Replacements in a minibinder against a Lentzea anti-sigma factor antagonist

A methionine on a loop marked this site on the target, an anti-sigma factor antagonist from Lentzea, and a helical minibinder of 92 residues lay across it and the neighboring helices. All structures and changes in binding described here were predicted by computation, and none was measured.

Target sequence: MNDQYNGALDVLTTQLVEDAGVVVVVLTGEVDMVTERSPLAKAVEALERAPAGLVIDLQGVTFFGSSGMALLLTVQQDAQQRGVPFAVVAAHHAVLAPLAMTGTDVLLPLFANLPDALAAVRATPAVPPQQRR

Starting binder sequence: SRALTEAERREIKRRFAALAGPPDPDDPALRREIEELIEELEAEAANPANAEYAEDLRFMIRFLRSQLRQMDALQRDPELRREYDRLMDRLQ

Folding the sequences together gives this model.
């Protein structure tokens, strides 16, 4: 049996993949507050483990609504508070258009592909926001 | 003749951007504004003179319909509403 037929009943899926201490949260489908609450919880849970970096990969996203923008901004805020480098991969029109039309794109560290996002995150060491003495 | 001018397209984008943020599900004026813009965009998308802009119009319509569905779901599901309220509080 092909899991794609069962997957047609899931509007949004979320996978976590780790790459050399950087956690990549891969979203596939439609990002809508009604359809799935899981991506925020998984991203926050990953940040609690103090990863070397966090990347949200939106390349598989086919619709991106206002809840998705709120999700990205919340995750960015949490990452900043924890000193975790953060990046977003967005290349599909379904994601880029709403970000640009709302002006949210200028608020986020956007990259066109995963390798560039990973390189950017790895170039910025994870540091707690509090001062060291 | 009947195609949207560039100024009218900019105004549509401005109105869209104003409505595209996370909604207050309890604001009936917001719901009305979203519904009104959808109607206007549907009329413009049906106009063949706007063929070059039709993709942007259809995208905005789909986005705004998603906003209405989100508002409806937040009014009907108390647990979803509590999660939403927590998310909005964290953004402030």
């Amino acid at each position: 049996m092909n899991d794609q037929y069962n997957g047609a009943l899931d509007v949004l899926t979320t996978q976590l993949v780790e790459d050399a201490g950087v956690v990549v949260v891969v979203l596939t489908g439609e990002v809508d507050m009604v359809t799935e609450r899981s991506p925020l919880a998984k991203a926050v849970e990953a940040l609690e483990r103090a990863p070397a970096g966090l990347v949200i990969d939106l390349q598989g996203v086919t619709f991106f609504g206002s809840s998705g923008m709120a999700l990205l901004l919340t995750v960015q805020q949490d990452a900043q508070q924890r000193g975790v480098p953060f990046a977003v991969v967005a290349a599909h029109h379904a994601v880029l258009a709403p970000l640009a039309m709302t002006g949210t794109d200028v608020l986020l560290p956007l990259f066109a592909n995963l390798p560039d996002a990973l390189a950017a995150v790895r170039a910025t060491p994870a540091v707690p926001p509090q001062q060291r003495r | 003749s009947r195609a949207l001018t560039e100024a009218e397209r900019r105004e549509i984008k401005r109105r869209f951007a104003a409505l595209a943020g996370p909604p207050d599900p309890d604001d009936p004026a917001l719901r009305r504004e979203i519904e009104e813009l959808i109607e206007e965009l549907e009329a413009e998308a049906a106009n063949p003179a706007n063929a070059e802009y039709a993709e942007d119009l259809r995208f905005m319509i789909r986005f705004l319909r998603s906003q209405l569905r989100q508002m409806d779901a937040l009014q009907r599901d108390p647990e979803l509403r509590r999660e939403y309220d927590r998310l909005m509080d964290r953004l402030q």

That methionine, target M33, met binder Q70, L80 and Y84. The binder's third helix ran from target M101 and P98 past target F63, G65 and S66, while its fourth reached target R37 and the stretch from A70 to D78. Both chains had an F63 and an S66. Every replacement was in the binder, and each step started from the working design, the best one up to that point.

1. The run began with D56E/Q70D/R90Y. Binder D56 had rested against target M101, Q70 had lain on target M33, and R90 had formed a salt bridge with target D78. Taken together, the replacements appeared to favor binding in the prediction, and they became the working design. E56 and D70 kept the same partners, while Y90 traded the salt bridge for packing on target T74 and a backbone hydrogen bond with target Q77. The broad ring may have suited that helical surface, but this step could not apportion the credit.

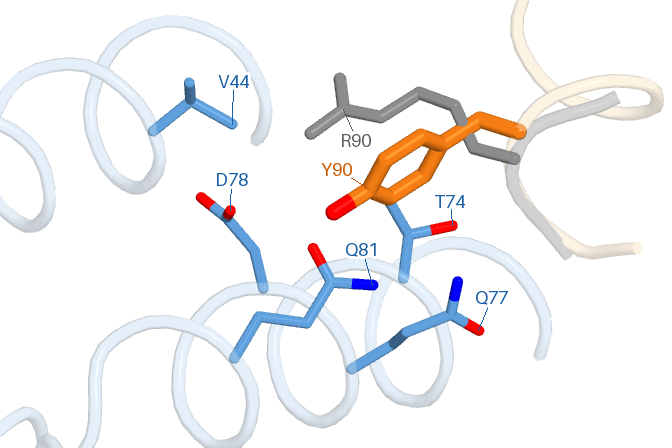
R90Y, with the old side chain in gray, the new one in orange, and target residues including T74, Q77, D78 and Q81 in blue. Here and below, any dashes link polar atoms that lie close in one sampled model; the text follows the consensus of the predictions, so the two can differ.

2. S66M lengthened a small third-helix residue that sat against target F63. With this replacement, the binder was predicted to bind far less readily, and serine stayed. No reliable bound arrangement emerged, so there were no new contacts to read. The space beside the target's ring was probably too tight for a long side chain.

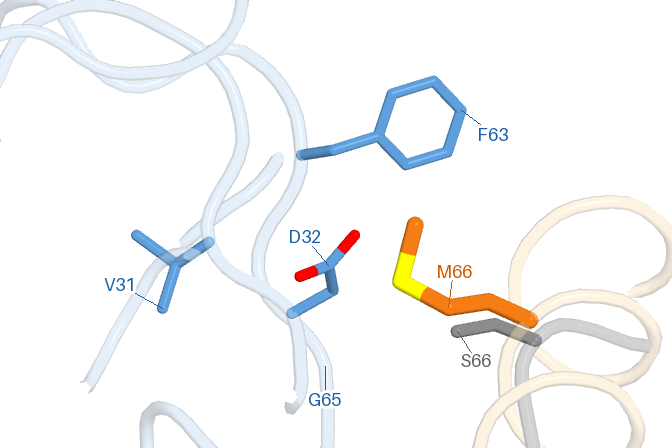
S66M beside target V31, D32, F63 and G65.

3. P23N replaced a loop proline that only grazed target S66. It made predicted binding weaker and was dropped. N23 found no lasting partner. Although binder F59 gained target A94, binder Q67 lost its hydrogen bond to target S66, and L91 left target A70. Proline restricts the backbone, so a looser loop may have unsettled the neighboring interface.

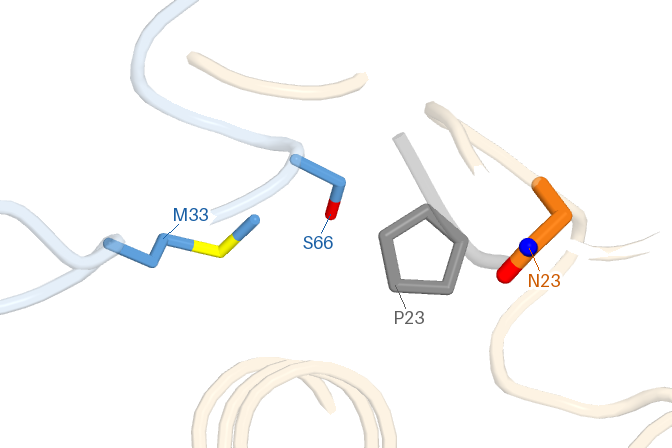
P23N with target M33 and S66.

4. F63E put a carboxylate in place of the third-helix ring that lay over target G65, S66, M69 and P98. When it went into the binder, predicted affinity fell sharply, and phenylalanine was retained. The complex could no longer be modelled with confidence. The likely cost was twofold: losing a flat packing surface and bringing a charge into a largely nonpolar patch.

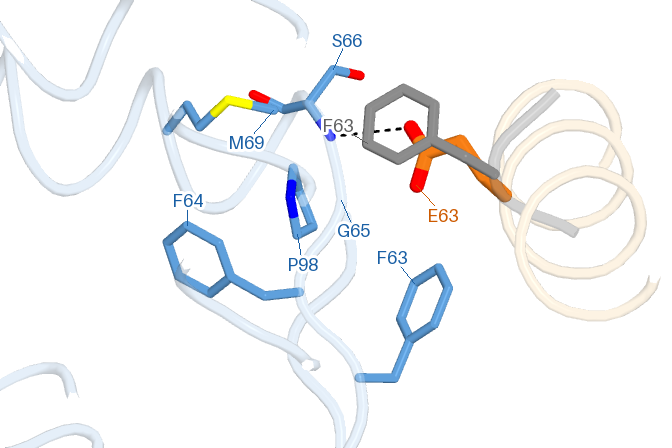
F63E among target F63, F64, G65, S66, M69 and P98.

5. Q67R changed the third-helix glutamine that hydrogen-bonded to target S66. Taken on its own, it appeared to disfavor binding strongly in the model and was set aside. The binder had no dependable placement on the target. Arginine can donate hydrogen bonds too, but its length and charge probably fitted poorly where a neutral amide had met a small hydroxyl.

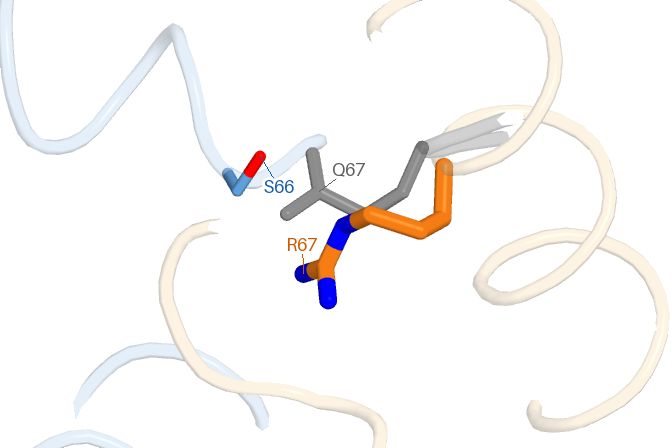
Q67R next to target S66.

6. F63H placed a smaller, polar ring where phenylalanine had covered target G65, S66, M69 and P98. The binder was now expected to bind much less readily, and the working design stood. H63 hydrogen-bonded to the backbone of target F64 and kept G65 and P98, but let go of S66 and M69. Binder P22 gained target A70, while binder R62 lost its salt bridge to target E30. Apparently the new hydrogen bond could not repay the lost packing.

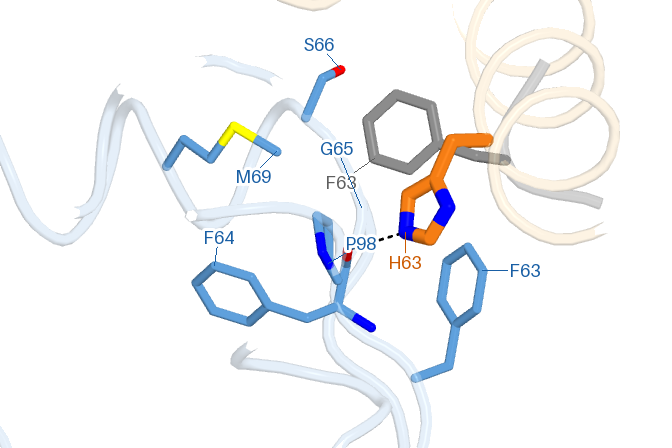
F63H with target residues including F64, G65, M69 and P98.

7. D70V exchanged the third-helix aspartate lying against target M33 for a branched hydrophobic residue. It made computed binding far weaker and was rejected. No trustworthy complex was obtained. Valine might seem a natural neighbor for methionine, but both residues accommodated here, glutamine and aspartate, were polar, which suggested that the surroundings called for a polar group.

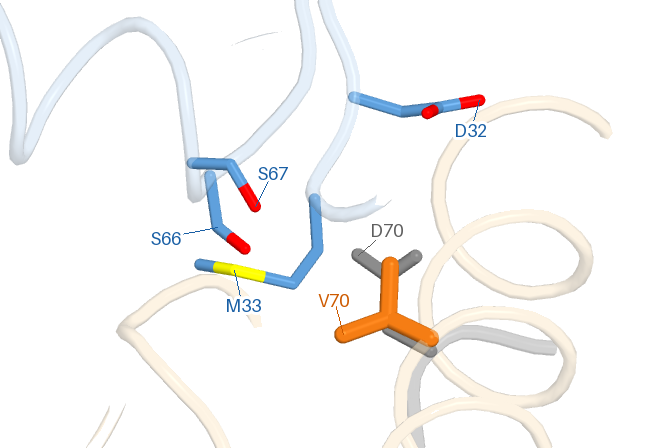
D70V near target D32, M33, S66 and S67.

8. P22G/F59Q/F63M altered the loop and the third helix together. Binder P22 had brushed target S66, F59 had covered target A97, P98 and M101, and F63 had lain on target G65, S66, M69 and P98. With these in the binder, predicted affinity dropped steeply, and none was kept. G22 made no stable contact, Q59 hydrogen-bonded to the backbone of target A94, and M63 held only target P98. Binder P23 picked up target M33, but the polar links from binder R62, Q67 and Y90 to target E30, S66 and Q77, respectively, disappeared. Loss of aromatic packing was a plausible cause, though no single replacement could be blamed.

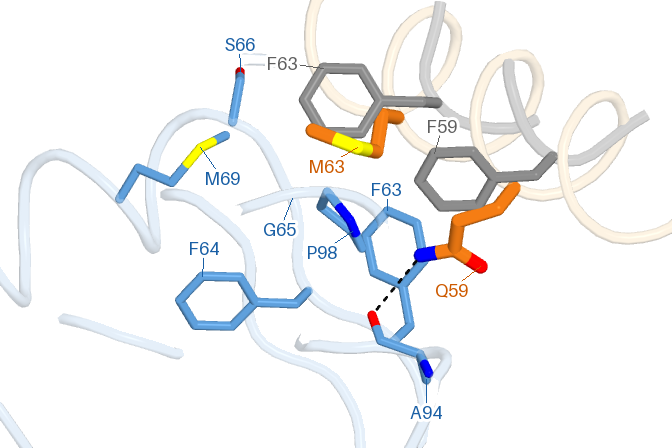
F63M and F59Q with target residues including G65, S66, M69, A94 and P98.

9. P23A put alanine at the loop proline that lightly touched target S66. By itself, it appeared to disfavor predicted binding, so proline remained. A23 had no persistent contact. Binder L87 gained target A70, but Y84 left target M33, Y90 left target T74, and Q67 again lost its hydrogen bond to target S66. Since a polar and a nonpolar substitute both did harm, proline's backbone constraint seemed the likeliest explanation.

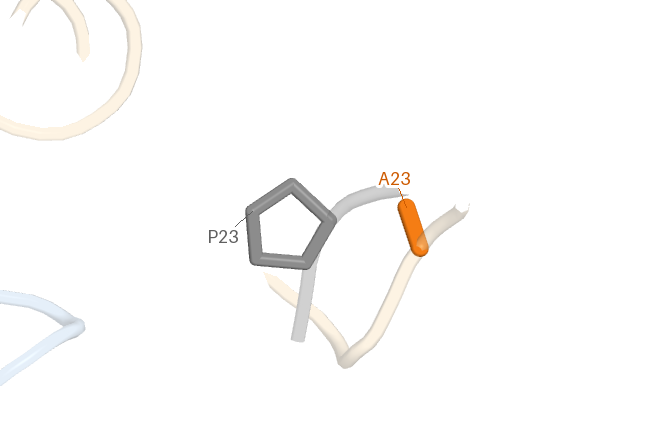
P23A, with the old binder laid onto the new pose and no target residue close enough to draw.

10. D70G removed the side chain that leaned on target M33. So altered, the binder was predicted to bind far less readily, and aspartate was kept. As with valine, no convincing bound structure resulted. Glycine may have loosened the helix, and it shared with valine the lack of a polar side chain.

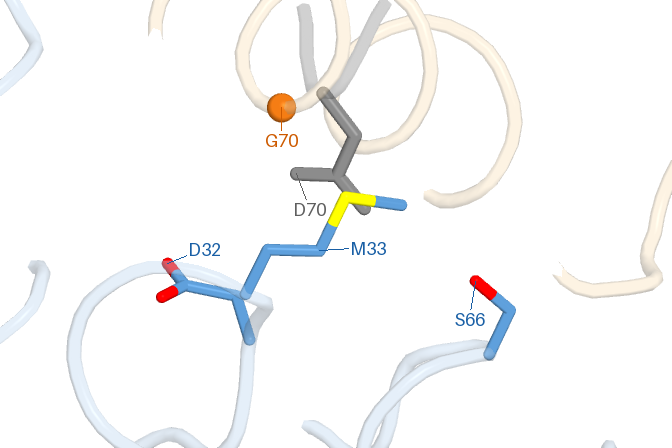
D70G beside target D32, M33 and S66.

11. M60L replaced a third-helix methionine that packed against target M101. It made predicted binding stronger and joined the working design. L60 touched the same target residue, so the contacts alone did not explain the gain. Leucine has fewer rotatable bonds and may have offered similar hydrophobic packing at a smaller cost in flexibility.

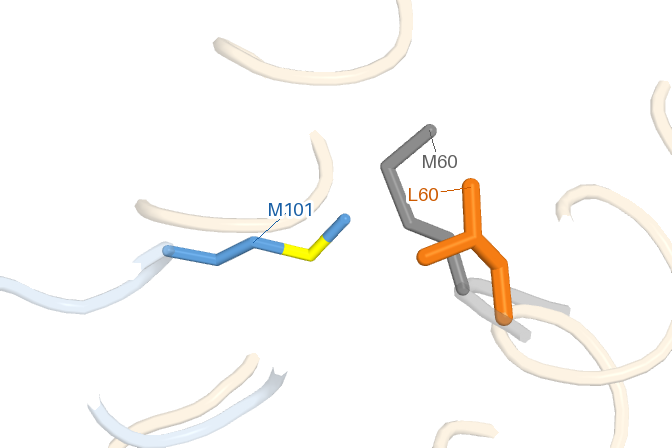
M60L against target M101.

12. E83R reversed the charge of the fourth-helix glutamate that formed a salt bridge with target R37. Once it was in the binder, computed affinity fell a long way, and the replacement was discarded. The binder could not be placed with any certainty. Turning an attractive pair into two facing positive charges was the probable reason.

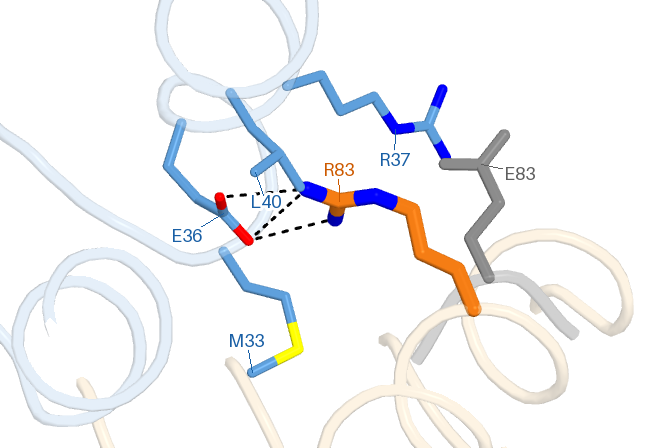
E83R with target M33, E36, R37 and L40.

13. D89E added a methylene to a fourth-helix aspartate that had no regular partner on the target. Taken alone, it appeared roughly neutral for predicted binding and was not carried forward. E89 likewise stayed clear of the target, which presumably had little way to sense so conservative a change.

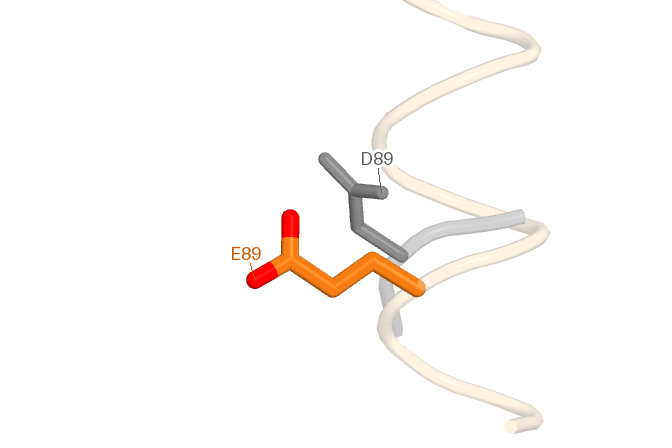
D89E, with no target residue near enough to be shown.

14. E56D restored the starting residue at a third-helix position where glutamate now only skimmed target M101. With the shorter acid back, the binder was expected to bind less readily, and E56 stayed. D56 made no consistent contact in this setting. The charge was unchanged, so glutamate's reach or its greater preference for helices may have mattered. This also suggested that D56E had contributed to the gain in step 1.

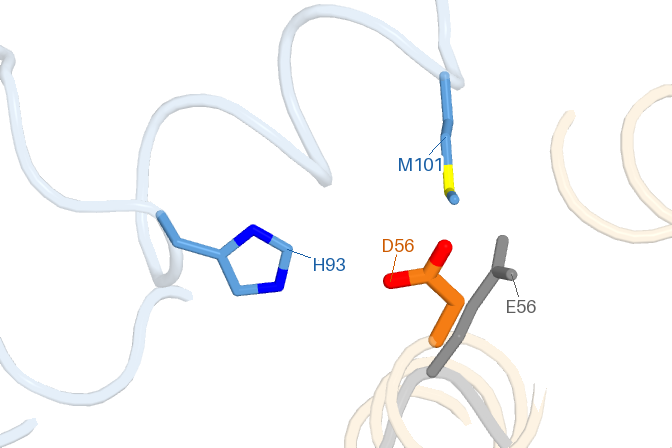
E56D near target H93 and M101.

15. F63H was tried again, now alongside L60, replacing the ring that rested on target G65, S66, M69 and P98. It made modelled binding much weaker and was again dropped. This time H63 touched target F63 and P98, and binder F59 gained target H93. The details differed from step 6, but both histidine models lost target S66 and M69, consistent with a need for a larger, more hydrophobic ring.

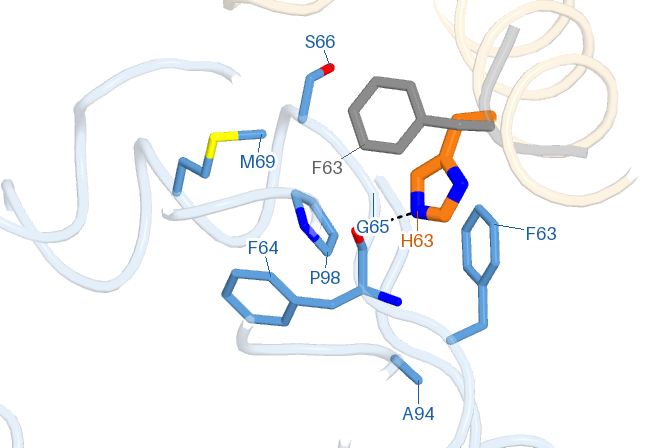
F63H with target residues including F63, S66, M69, A94 and P98.

16. A73L enlarged a third-helix alanine that had made no sustained contact with the target. When leucine went in, predicted affinity rose, and it entered the working design. L73 just reached target V34. It may have extended the hydrophobic edge of the interface beside target M33, although so light a touch explained the gain only in part.

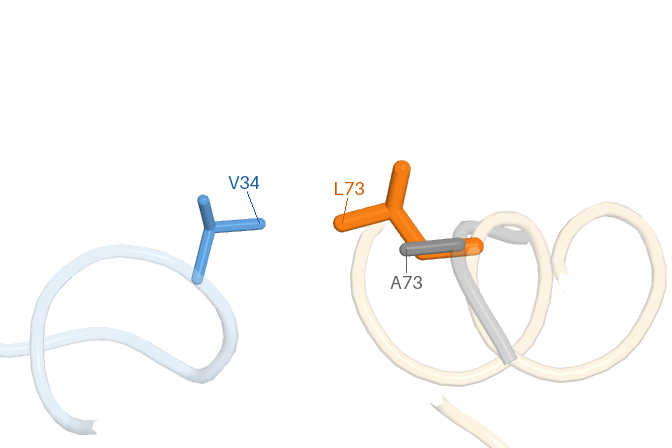
A73L beside target V34.

17. S66L put a branched hydrophobic side chain at the binder serine adjoining target F63. On its own, it appeared to disfavor binding heavily in the prediction, and serine was retained. L66 packed against target D32 and F63, and binder F59 also reached target F63. Added contacts thus did not mean a better fit. As with methionine, the bulk probably disturbed the close approach of the helix, here also setting a nonpolar group beside an acid.

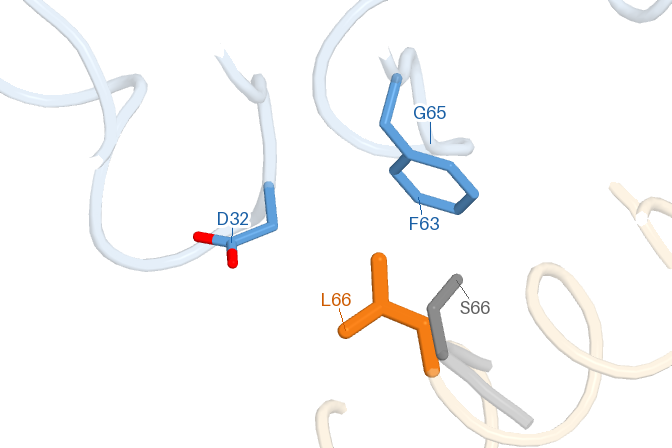
S66L with target D32, F63 and G65.

18. F63Y/L73R/L80I changed the third and fourth helices. Binder F63 had covered target G65, S66, M69 and P98, L73 had grazed target V34, and L80 had sat against target M33. Carrying these replacements, the binder was predicted to bind about as before, and the working design was unchanged. Y63 kept the ring's packing and added a hydrogen bond to the backbone of target S66. R73 formed a salt bridge with target D32 and lay along M33 and V34, while I80 stayed on target M33. Binder E83, however, lost its salt bridge to target R37. Gains and losses may have cancelled, but the individual effects could not be separated.

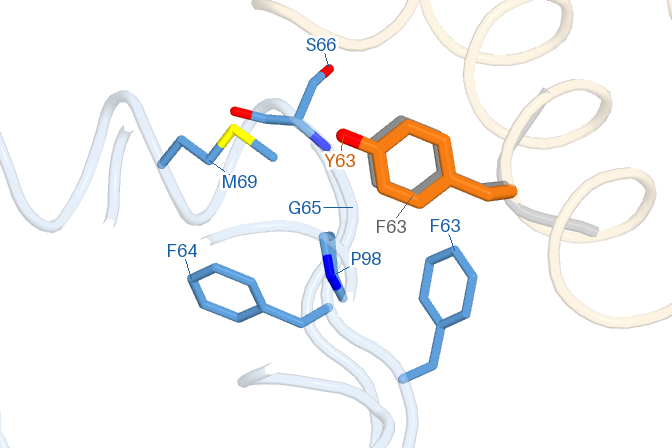
F63Y among target F63, F64, G65, S66, M69 and P98.

The best design overall was the one reached in step 16, carrying D56E/M60L/Q70D/A73L/R90Y. Its predicted binding was far better than that of the starting binder, and its interface was modelled with confidence.

Final binder sequence: SRALTEAERREIKRRFAALAGPPDPDDPALRREIEELIEELEAEAANPANAEYAEELRFLIRFLRSQLRDMDLLQRDPELRREYDRLMDYLQ

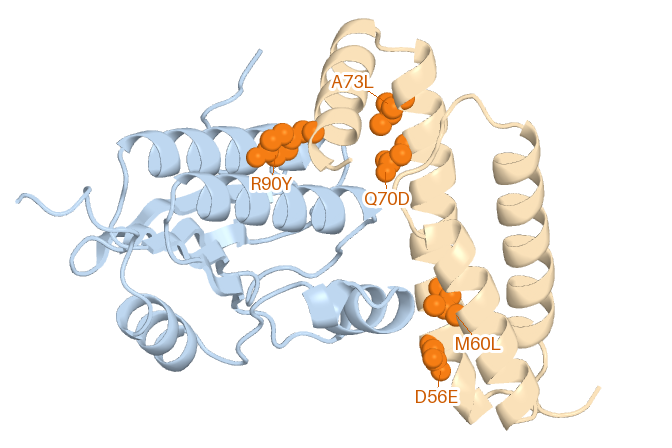
The whole final complex, with the target in pale blue, the binder in pale orange, and side chains that differ from the start as orange spheres.

The predictions favored an interface built around the binder's third helix, with a large aromatic ring at position 63 over target G65, S66, M69 and P98. Phenylalanine served, and tyrosine was tolerated in combination with other replacements. Around that ring they favored a small serine at binder 66 against target F63, a neutral glutamine at 67 to meet target S66, and a polar residue such as aspartate at 70 beside target M33. Near target M101, binder L60 was preferred to methionine and E56 to aspartate, while L73 was preferred to alanine near target V34. Binder F59 on target A94, A97 and P98, and binder R62 paired with target E30, completed this face, though neither was tested alone.

On the fourth helix, the favored design had a glutamate at 83 opposite target R37, L80 and Y84 against target M33, and leucines at 87 and 91 on the target's helices. Its Y90 lay along target T74 and Q77 and made hydrogen bonds as far as target Q81, although its own contribution was never isolated. The changes to avoid, by these predictions, were histidine or an acid at binder 63, bulk at 66, arginine at 67 or 83, valine or glycine at 70, and loss of the loop proline at 23, even though it scarcely touched the target.